# Side-chain swaps in a minibinder against HigA-1

The target is the antitoxin HigA-1 from Corynebacterium.

Target sequence: MSNSLTTTDTNNHADTEITPAPHPGEILALEFLEPMNLTQYRLAQDIGVAESQISKLIHGKISLTAPLAVRLAAYFGNSAEFWSGIQQSYDLFHARLTIDVSNIPTRKIA

Starting binder: SLEEEVEKFVKELKEKIKKLFDEGKVEEAAELLVKEIKENMGNEGDWLVDLIEKNSNREDVILQALKIFKRYMKEKVKKLLQ

This is the structural model for those sequences.
């Protein structure tokens, strides 16, 4: 089934909308580190994780996990839900692009 | 100037959102911000709309989304003036 990426209409239900989504590492870099002049090294030290973990996150090599979302939220004074929501949007965007569901039946409890 | 118009627009938007928060109308604030994102960011804002709509009852998410929108608007003006 090529309901993949060439059209958005074949699976365009209100509850199946595909939206482009950045990796949360990009948001961390562009919306937090850059405006604050905050280095990856300083962030990693301040929240108690390896600098390599922050580098991988920023380059999109690892997911932003719930434990990391909690650490970032505490540090920046926002919510874990902000971070986890971005990760969820990213994950769902890419899953919808790669997973073929055309042969999966819908089953409802009636 | 264009820069001044954008700064005024974002300031007024923030004031409207905060007033809605004070009135307990958090979901209306979410809807207002979603409208502005769609009008000003087009498809580049789709992920931010999704984030807000999934968290439409959370003031903190809406305010952080507003900060991202503000940065986008300021960058958009800078590009137009280059």
């Amino acid at each position: 089934m090529s309901n993949s990426l060439t059209t958005t209409d074949t699976n365009n239900h209100a509850d199946t909308e595909i939206t482009p989504a950045p990796h949360p590492g990009e948001i961390l870099a562009l919306e937090f580190l850059e405006p604050m002049n905050l280095t990856q090294y300083r962030l990693a030290q301040d929240i108690g994780v390896a600098e390599s973990q922050i580098s991988k996150l920023i380059h999109g090599k690892i997911s932003l996990t719930a434990p990391l979302a909690v650490r970032l939220a505490a540090y920046f004074g926002n919510s874990a839900e902000f971070w986890s929501g971005i990760q969820q949007s990213y994950d769902l965007f890419h899953a919808r692009l790669t997973i073929d569901v055309s042969n999966i039946p819908t089953r409802k409890i009636a | 100037s264009l820069e001044e118009e954008v700064e005024k627009f974002v300031k007024e938007l923030k004031e409207k959102i905060k007033k809605l928060f004070d009135e307990g109308k958090v979901e209306e604030a979410a809807e207002l911000l979603v409208k502005e994102i769609k009008e000003n960011m087009g498809n580049e804002g789709d992920w931010l709309v999704d984030l807000i709509e999934k968290n439409s009852n959370r003031e903190d998410v809406i305010l952080q989304a507003l900060k991202i929108f503000k940065r986008y608007m300021k960058e958009k003006v800078k590009k137009l003036l280059q």

All structures and binding effects here are computed, and none has been measured.

## Trial 1: K76F

Q: The binder's Lys76, in helix 4, has no lasting contact with the target. What does phenylalanine do there?

A: It is predicted to be neutral. The binder repositions, but the ring finds no partner. The baseline, meaning the best design so far, remains the starting binder.

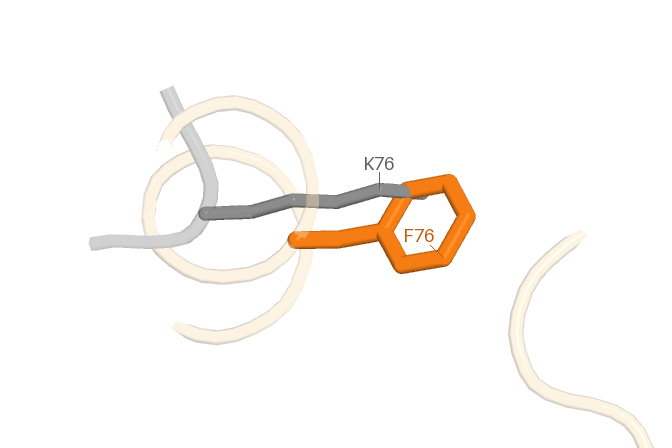
K76F, with no target residue near enough to draw; close-ups show old side chains gray, new ones orange and target residues blue. Here and below, any dashes link polar atoms that lie close in one sampled model; the text goes by what most predictions agree on, which may be fewer bonds.

## Trial 2: N40Q and N55L

Q: The binder's Asn40, in helix 2, does not engage the target, while Asn55, in helix 3, grazes target Glu81. How do glutamine and leucine fare?

A: The pair is predicted to strengthen binding and joins the baseline. Gln40 makes no contact, but Leu55 rests against Glu81, perhaps using that side chain's nonpolar stem. Binder Arg71 gains packing with target Glu31, while binder Asp50 and Leu51 lose target Ser89 and Ile86, respectively. Neither swap can be credited alone.

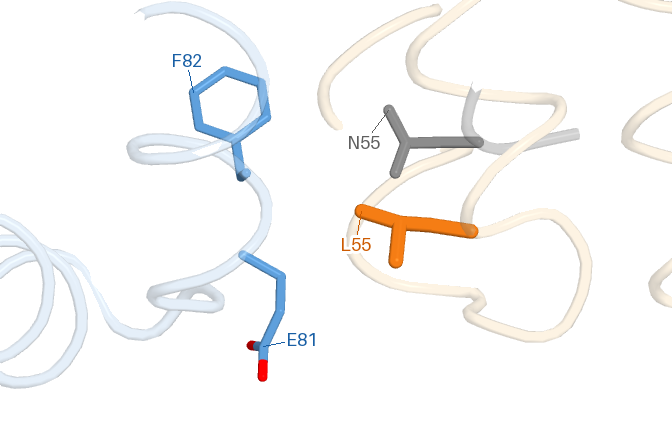
N55L with target Glu81 and Phe82.

## Trial 3: Q64R

Q: The binder's Gln64, in helix 4, lies against target Phe32 and Phe82. What happens with arginine?

A: The swap is predicted to be severely damaging and is dropped. The binder can no longer be placed reliably. A longer, charged side chain probably fits poorly against this aromatic patch.

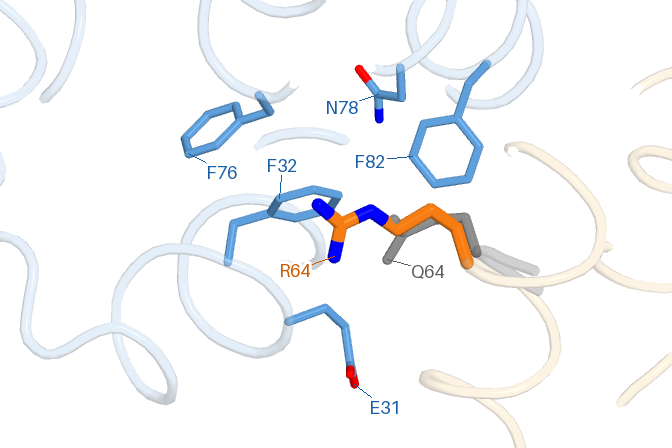
Q64R with target Glu31, Phe32 and Phe82.

## Trial 4: K67Y

Q: The binder's Lys67, in helix 4, brushes target Glu31. How does tyrosine compare?

A: It underperforms in silico, so lysine stays. Tyr67 only skims target Glu31 and Pro35. Binder Asp50 and Lys54 gain hydrogen bonds, but Arg71 loses its packing with target Leu30 and Glu31. That loss, or removing a positive charge near Glu31, may be the cost.

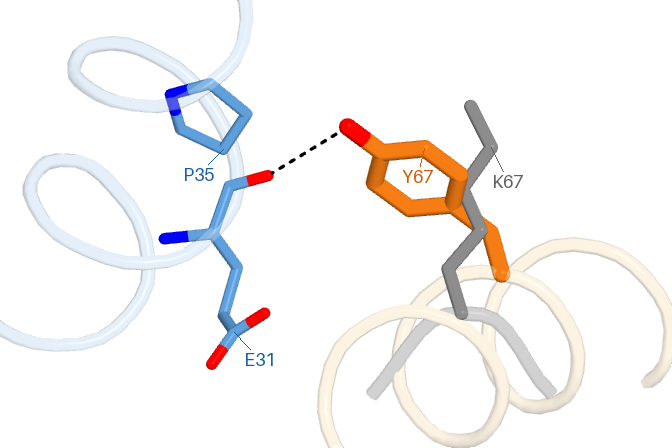
K67Y with target Glu31 and Pro35.

## Trial 5: E44R

Q: The binder's loop residue Glu44 lightly touches target Pro20. What does reversing its charge do?

A: The prediction is neutral, and the baseline stands. Arg44 makes the same faint contact, so its charge apparently has little to act on.

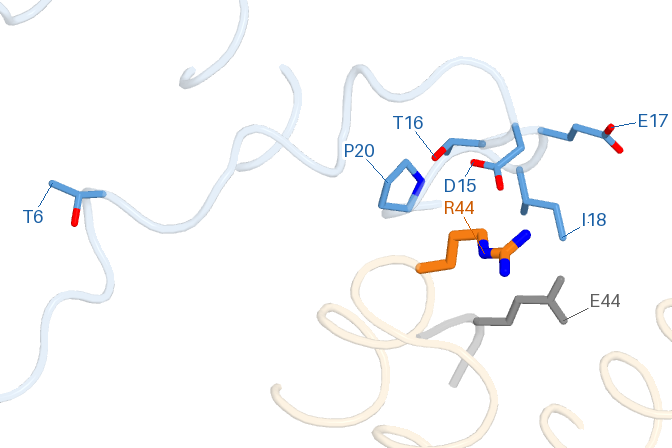
E44R with target Glu17, Ile18 and Pro20.

## Trial 6: E44R and R58K

Q: Binder Glu44 grazes target Pro20, and binder Arg58, also in a loop, forms a salt bridge with target Glu81. What if they become arginine and lysine?

A: This combination outperforms in silico and becomes the baseline. The binder moves, Arg44 brushes target Asp9 and Thr19, and Lys58 lies along Glu81 without the salt bridge. Binder Asp50 regains its bond to target Ser89, and binder Lys76 meets target Leu5. Since E44R alone is neutral, the gain probably comes from Lys58 or the pairing.

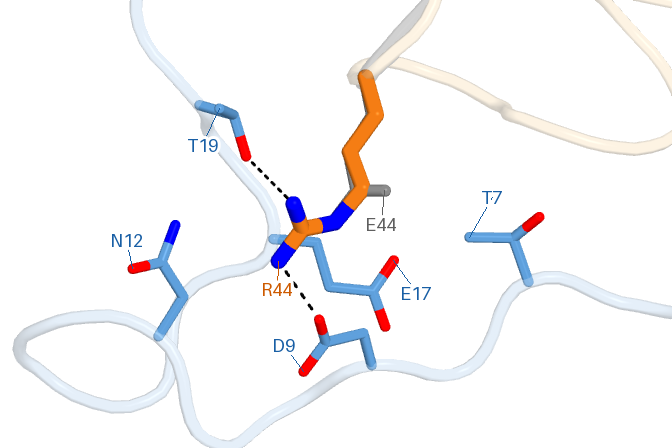
E44R with target Asp9 and Thr19, the old binder overlaid on the new pose.

## Trial 7: K54N and L55N

Q: In binder helix 3, Lys54 hydrogen-bonds to target Gln88, and Leu55 leans on target Glu81. What do two asparagines do?

A: They are predicted to be tolerated, leaving the baseline unchanged. Both shorter side chains just reach their partners. Binder Asn43 gains a hydrogen bond to target Thr19, while Asp50 and Arg71 each lose one. Neither Lys54 nor Leu55 appears essential.

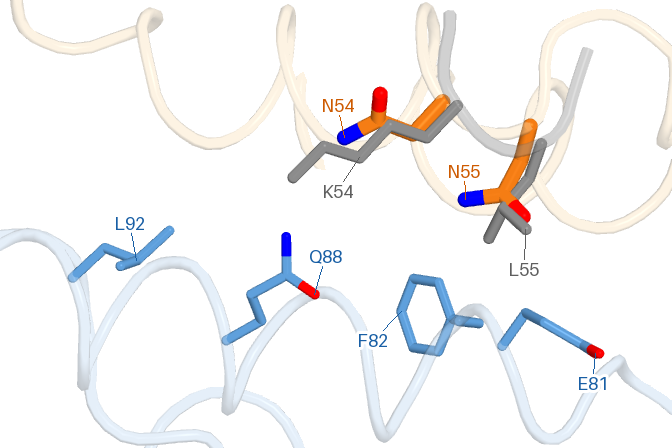
K54N and L55N with target Glu81 and Gln88.

## Trial 8: V6L

Q: The binder's Val6, in helix 1, skims target Leu5. What comes of the larger leucine?

A: Predicted binding is essentially unchanged, and valine stays. Leu6 makes no lasting contact, suggesting that the original touch matters little.

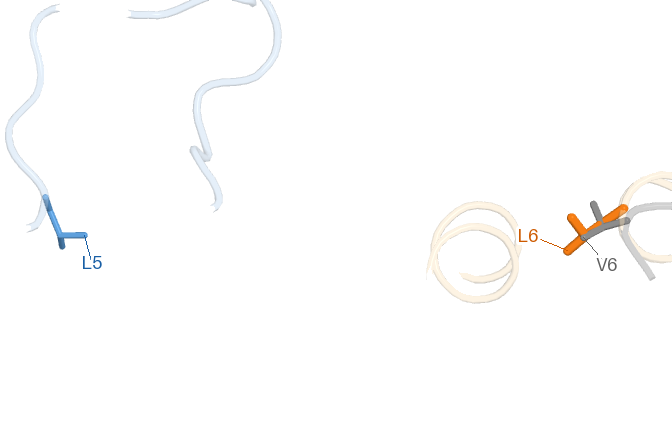
V6L with target Leu5.

## Trial 9: G45L

Q: The binder's Gly45, in the loop before helix 3, does not engage the target. What is the effect of leucine?

A: It is predicted to be strongly beneficial and enters the baseline. The contacts do not explain this. The binder resettles with Leu45 making no lasting contact, binder Trp47 leaves target Ile27 and Ile86, and binder Asp50 loses target Ser89. Replacing flexible glycine may favor a more useful loop shape.

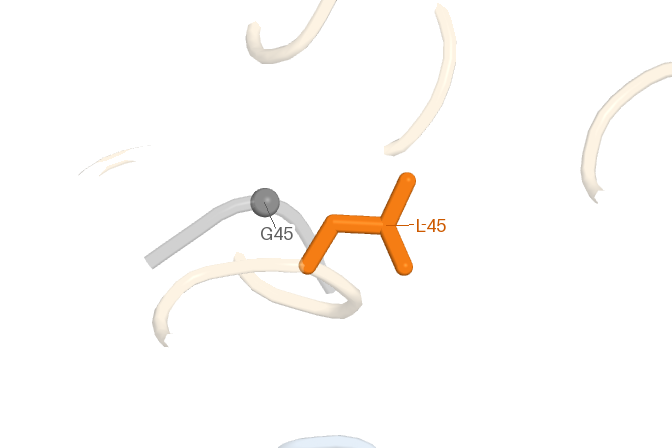
G45L, with no target residue near enough to draw.

## Trial 10: K58V

Q: The binder's Lys58 now only grazes target Ser79 and Glu81. How does valine fare?

A: It is predicted to weaken binding sharply and is discarded. Val58 keeps only a light touch on Ser79. The binder shifts and gains packing elsewhere, including binder Val61 against target Phe82, without making up the loss. Valine may lack the reach and charge that suit Glu81.

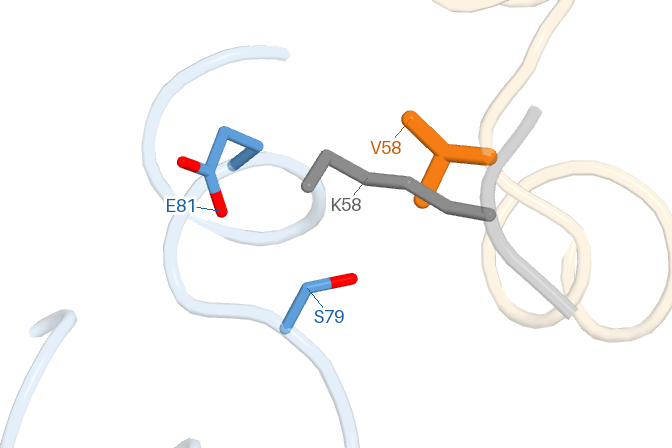
K58V with target Ser79 and Glu81.

## Trial 11: R44Q

Q: The binder's Arg44 now forms a salt bridge with target Asp9, and its backbone hydrogen-bonds to target Thr19. What does glutamine do?

A: The swap is predicted to be advantageous and is carried forward. The salt bridge goes, but the backbone-to-backbone bond with Thr19 survives. As the binder moves, its Phe9 meets target Leu5 and its Leu51 regains target Ile86. Uncharged glutamine may permit a closer nonpolar fit elsewhere.

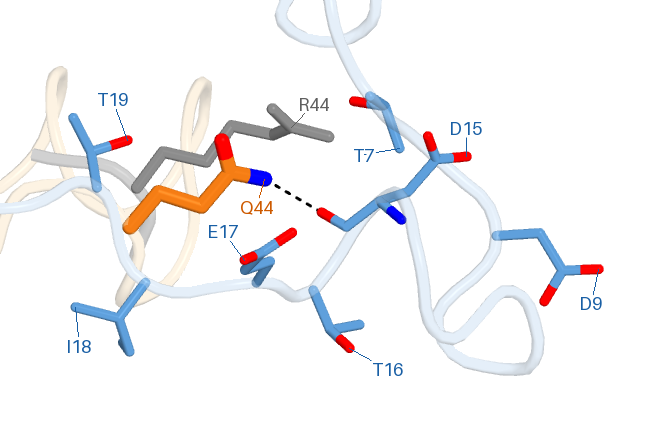
R44Q with target Asp9 and Thr19.

## Trial 12: K58R and L80K

Q: Binder Lys58 rests against target Glu81, while binder Leu80, in helix 4, makes no contact. What follows from arginine and lysine at these positions?

A: Together they are predicted to be deleterious, and neither is kept. Arg58 forms a salt bridge with Glu81 and a hydrogen bond to target Ser79, while Lys80 remains unengaged. The added bonds do not explain the decline, and this trial cannot separate the swaps.

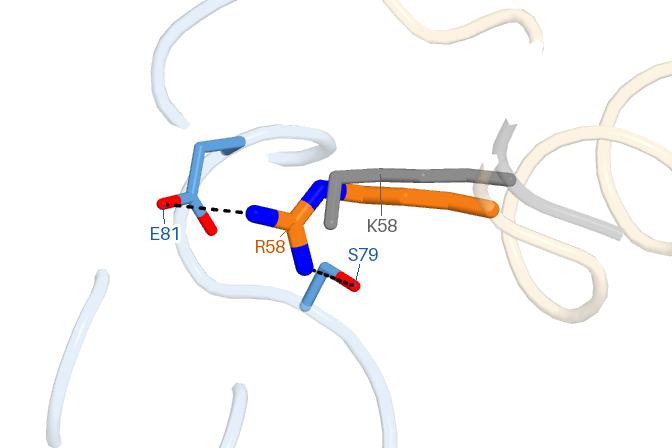
K58R with target Ser79 and Glu81.

## Trial 13: E39S

Q: The binder's Glu39, in helix 2, has no regular partner on the target. What does serine change?

A: The swap is predicted to be neutral and is not adopted. Ser39 is equally unengaged, so size and charge seem to matter little here.

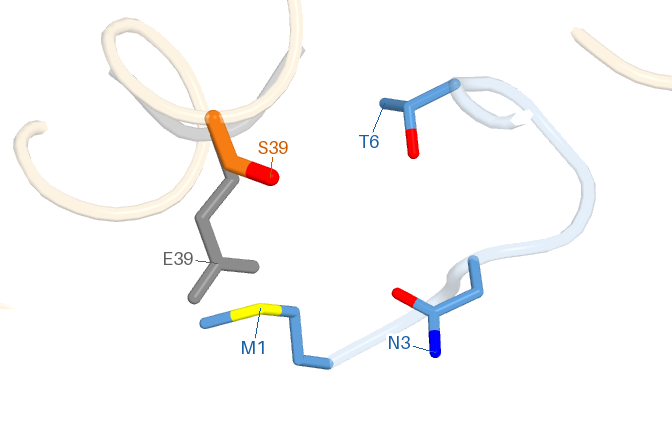
E39S with target Met1, Asn3 and Thr6.

## Trial 14: V77L

Q: The binder's Val77, in helix 4, brushes target Thr6. How does leucine compare?

A: It performs much like the baseline in silico, so valine remains. Leu77 settles against target Leu5 while binder Phe9 loses it, apparently trading one nonpolar contact for another.

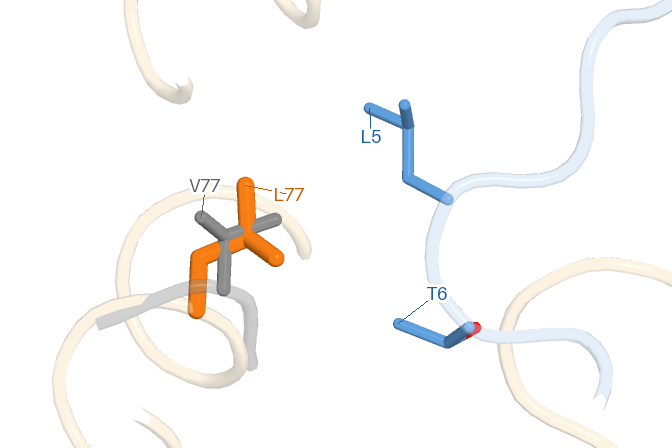
V77L with target Leu5 and Thr6.

## Trial 15: Q40Y and K67H

Q: Binder Gln40 now hydrogen-bonds to the backbone of target Asn3 and, through its own backbone, to target Thr6. Binder Lys67 grazes target Glu31. What do tyrosine and histidine do?

A: The pair is predicted to weaken binding and is set aside. The binder shifts, Tyr40 loses both bonds, and binder Phe9 leaves target Leu5. His67 still grazes Glu31. A looser hold on the target's N-terminus could be responsible, as could the loss of lysine's charge, echoing K67Y.

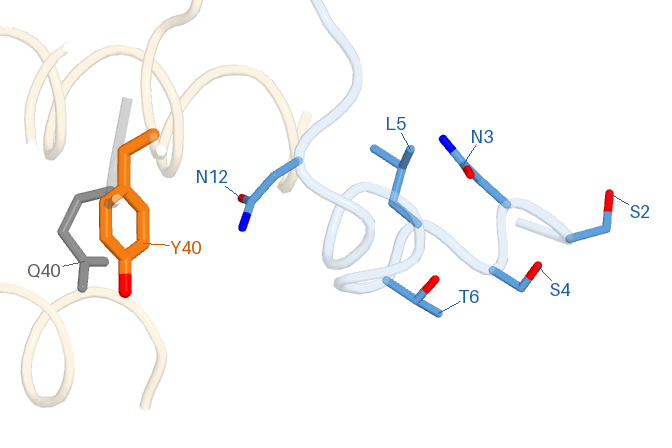
Q40Y with target Asn3, Leu5 and Thr6.

## Trial 16: K58R

Q: The binder's Lys58 lies along target Glu81. What happens when arginine is the only swap?

A: Arginine underperforms in silico, and lysine is retained. Arg58 keeps the packing, adds a salt bridge to Glu81 and hydrogen-bonds to target Ser79, so the contacts offer no explanation. Its broader tip may fit less comfortably. This swap could account for trial 12 without L80K.

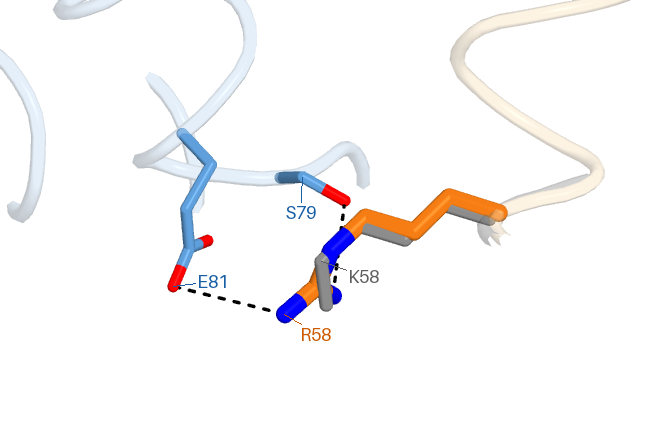
K58R with target Ser79 and Glu81.

## Trial 17: D60S and Q64M

Q: In binder helix 4, Asp60 sits against target Asn78 and hydrogen-bonds to the side chain and backbone of target Ser79. Binder Gln64 contacts target Phe32 and Phe82. How do serine and methionine fare?

A: The predicted effect is highly deleterious, and the baseline holds. Met64 keeps both aromatic partners, but Ser60 loses the hydrogen bonds and only skims target Gly77 and Asn78. Binder Gln44, Leu51 and Lys58 also lose their links to target Thr19, Ile86 and Glu81, respectively. Losing the aspartate anchor is a plausible cause, though Met64 may contribute.

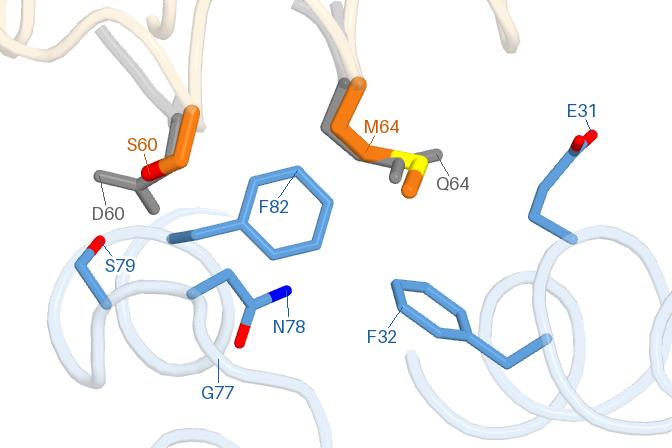
D60S and Q64M with target Phe32, Asn78, Ser79 and Phe82.

## Trial 18: K8A and I68Y

Q: Binder Lys8, in helix 1, makes no contact, while binder Ile68, in helix 4, nestles against target Glu31 and Phe82. What do alanine and tyrosine do?

A: They are predicted to be very damaging and are not kept. Ala8 remains unengaged, and Tyr68 keeps Glu31 but trades Phe82 for target Ile27. The binder shifts, its Phe9 and Leu51 losing contacts as its Met41 meets target Leu5. Tyrosine may be too bulky, although the swaps are not tested separately.

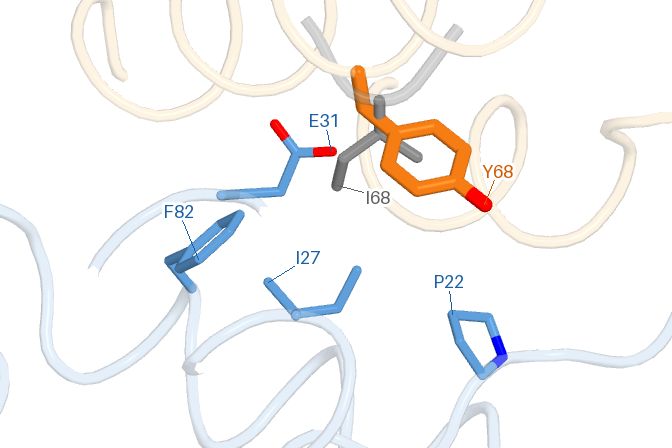
I68Y with target Ile27, Glu31 and Phe82.

## Trial 19: E12Y

Q: The binder's Glu12, in helix 1, does not engage the target. What is the effect of tyrosine?

A: It is predicted to be tolerated without a gain, so glutamate stays. Tyr12 reaches target Met1, but a contact at a probably mobile chain end may be worth little.

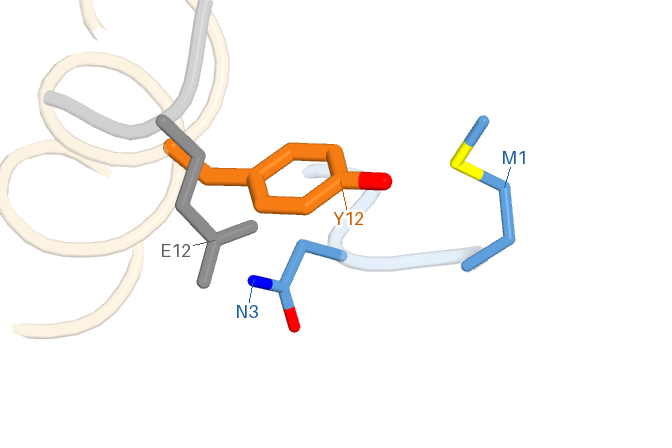
E12Y with target Met1 and Asn3.

## The resulting design

The best design comes from trial 11 and carries N40Q, E44Q, G45L, N55L and R58K. It far outperforms the starting binder in silico, with a confidently modelled interface.

Final binder: SLEEEVEKFVKELKEKIKKLFDEGKVEEAAELLVKEIKEQMGNQLDWLVDLIEKLSNKEDVILQALKIFKRYMKEKVKKLLQ

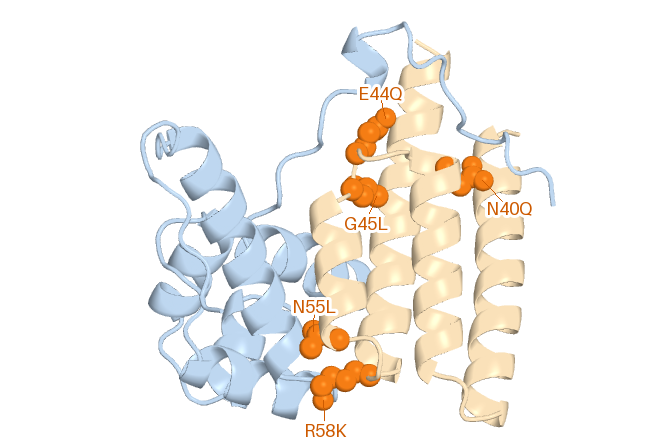
The final complex, with the target pale blue, the binder pale orange and side chains that differ from the start as orange spheres.

## What this target wants from a binder

The predictions favor a close fit around target Phe82, made by binder Leu51, Gln64 and Ile68. Around this core, they favor aspartate at binder position 60 bonding to target Ser79, and lysine at 58 beside target Glu81. Binder Trp47 covers target Ala21 and Pro22, and binder Arg71 pairs with target Glu31, though neither is varied here.

In the binder's loop, the predictions favor uncharged glutamine at 44 and leucine over glycine at 45, both finally contacting target Thr19. Binder Phe9 and Gln40 hold the target's N-terminal segment, where other new contacts bring no predicted gain.

The swaps to avoid are arginine at binder position 64, valine or arginine at 58, and tyrosine at 67. Serine at 60 and tyrosine at 68 are also suspect, though each is tried only in a pair. An extra salt bridge is no guarantee: at both 44 and 58, the predictions prefer a residue that does without one.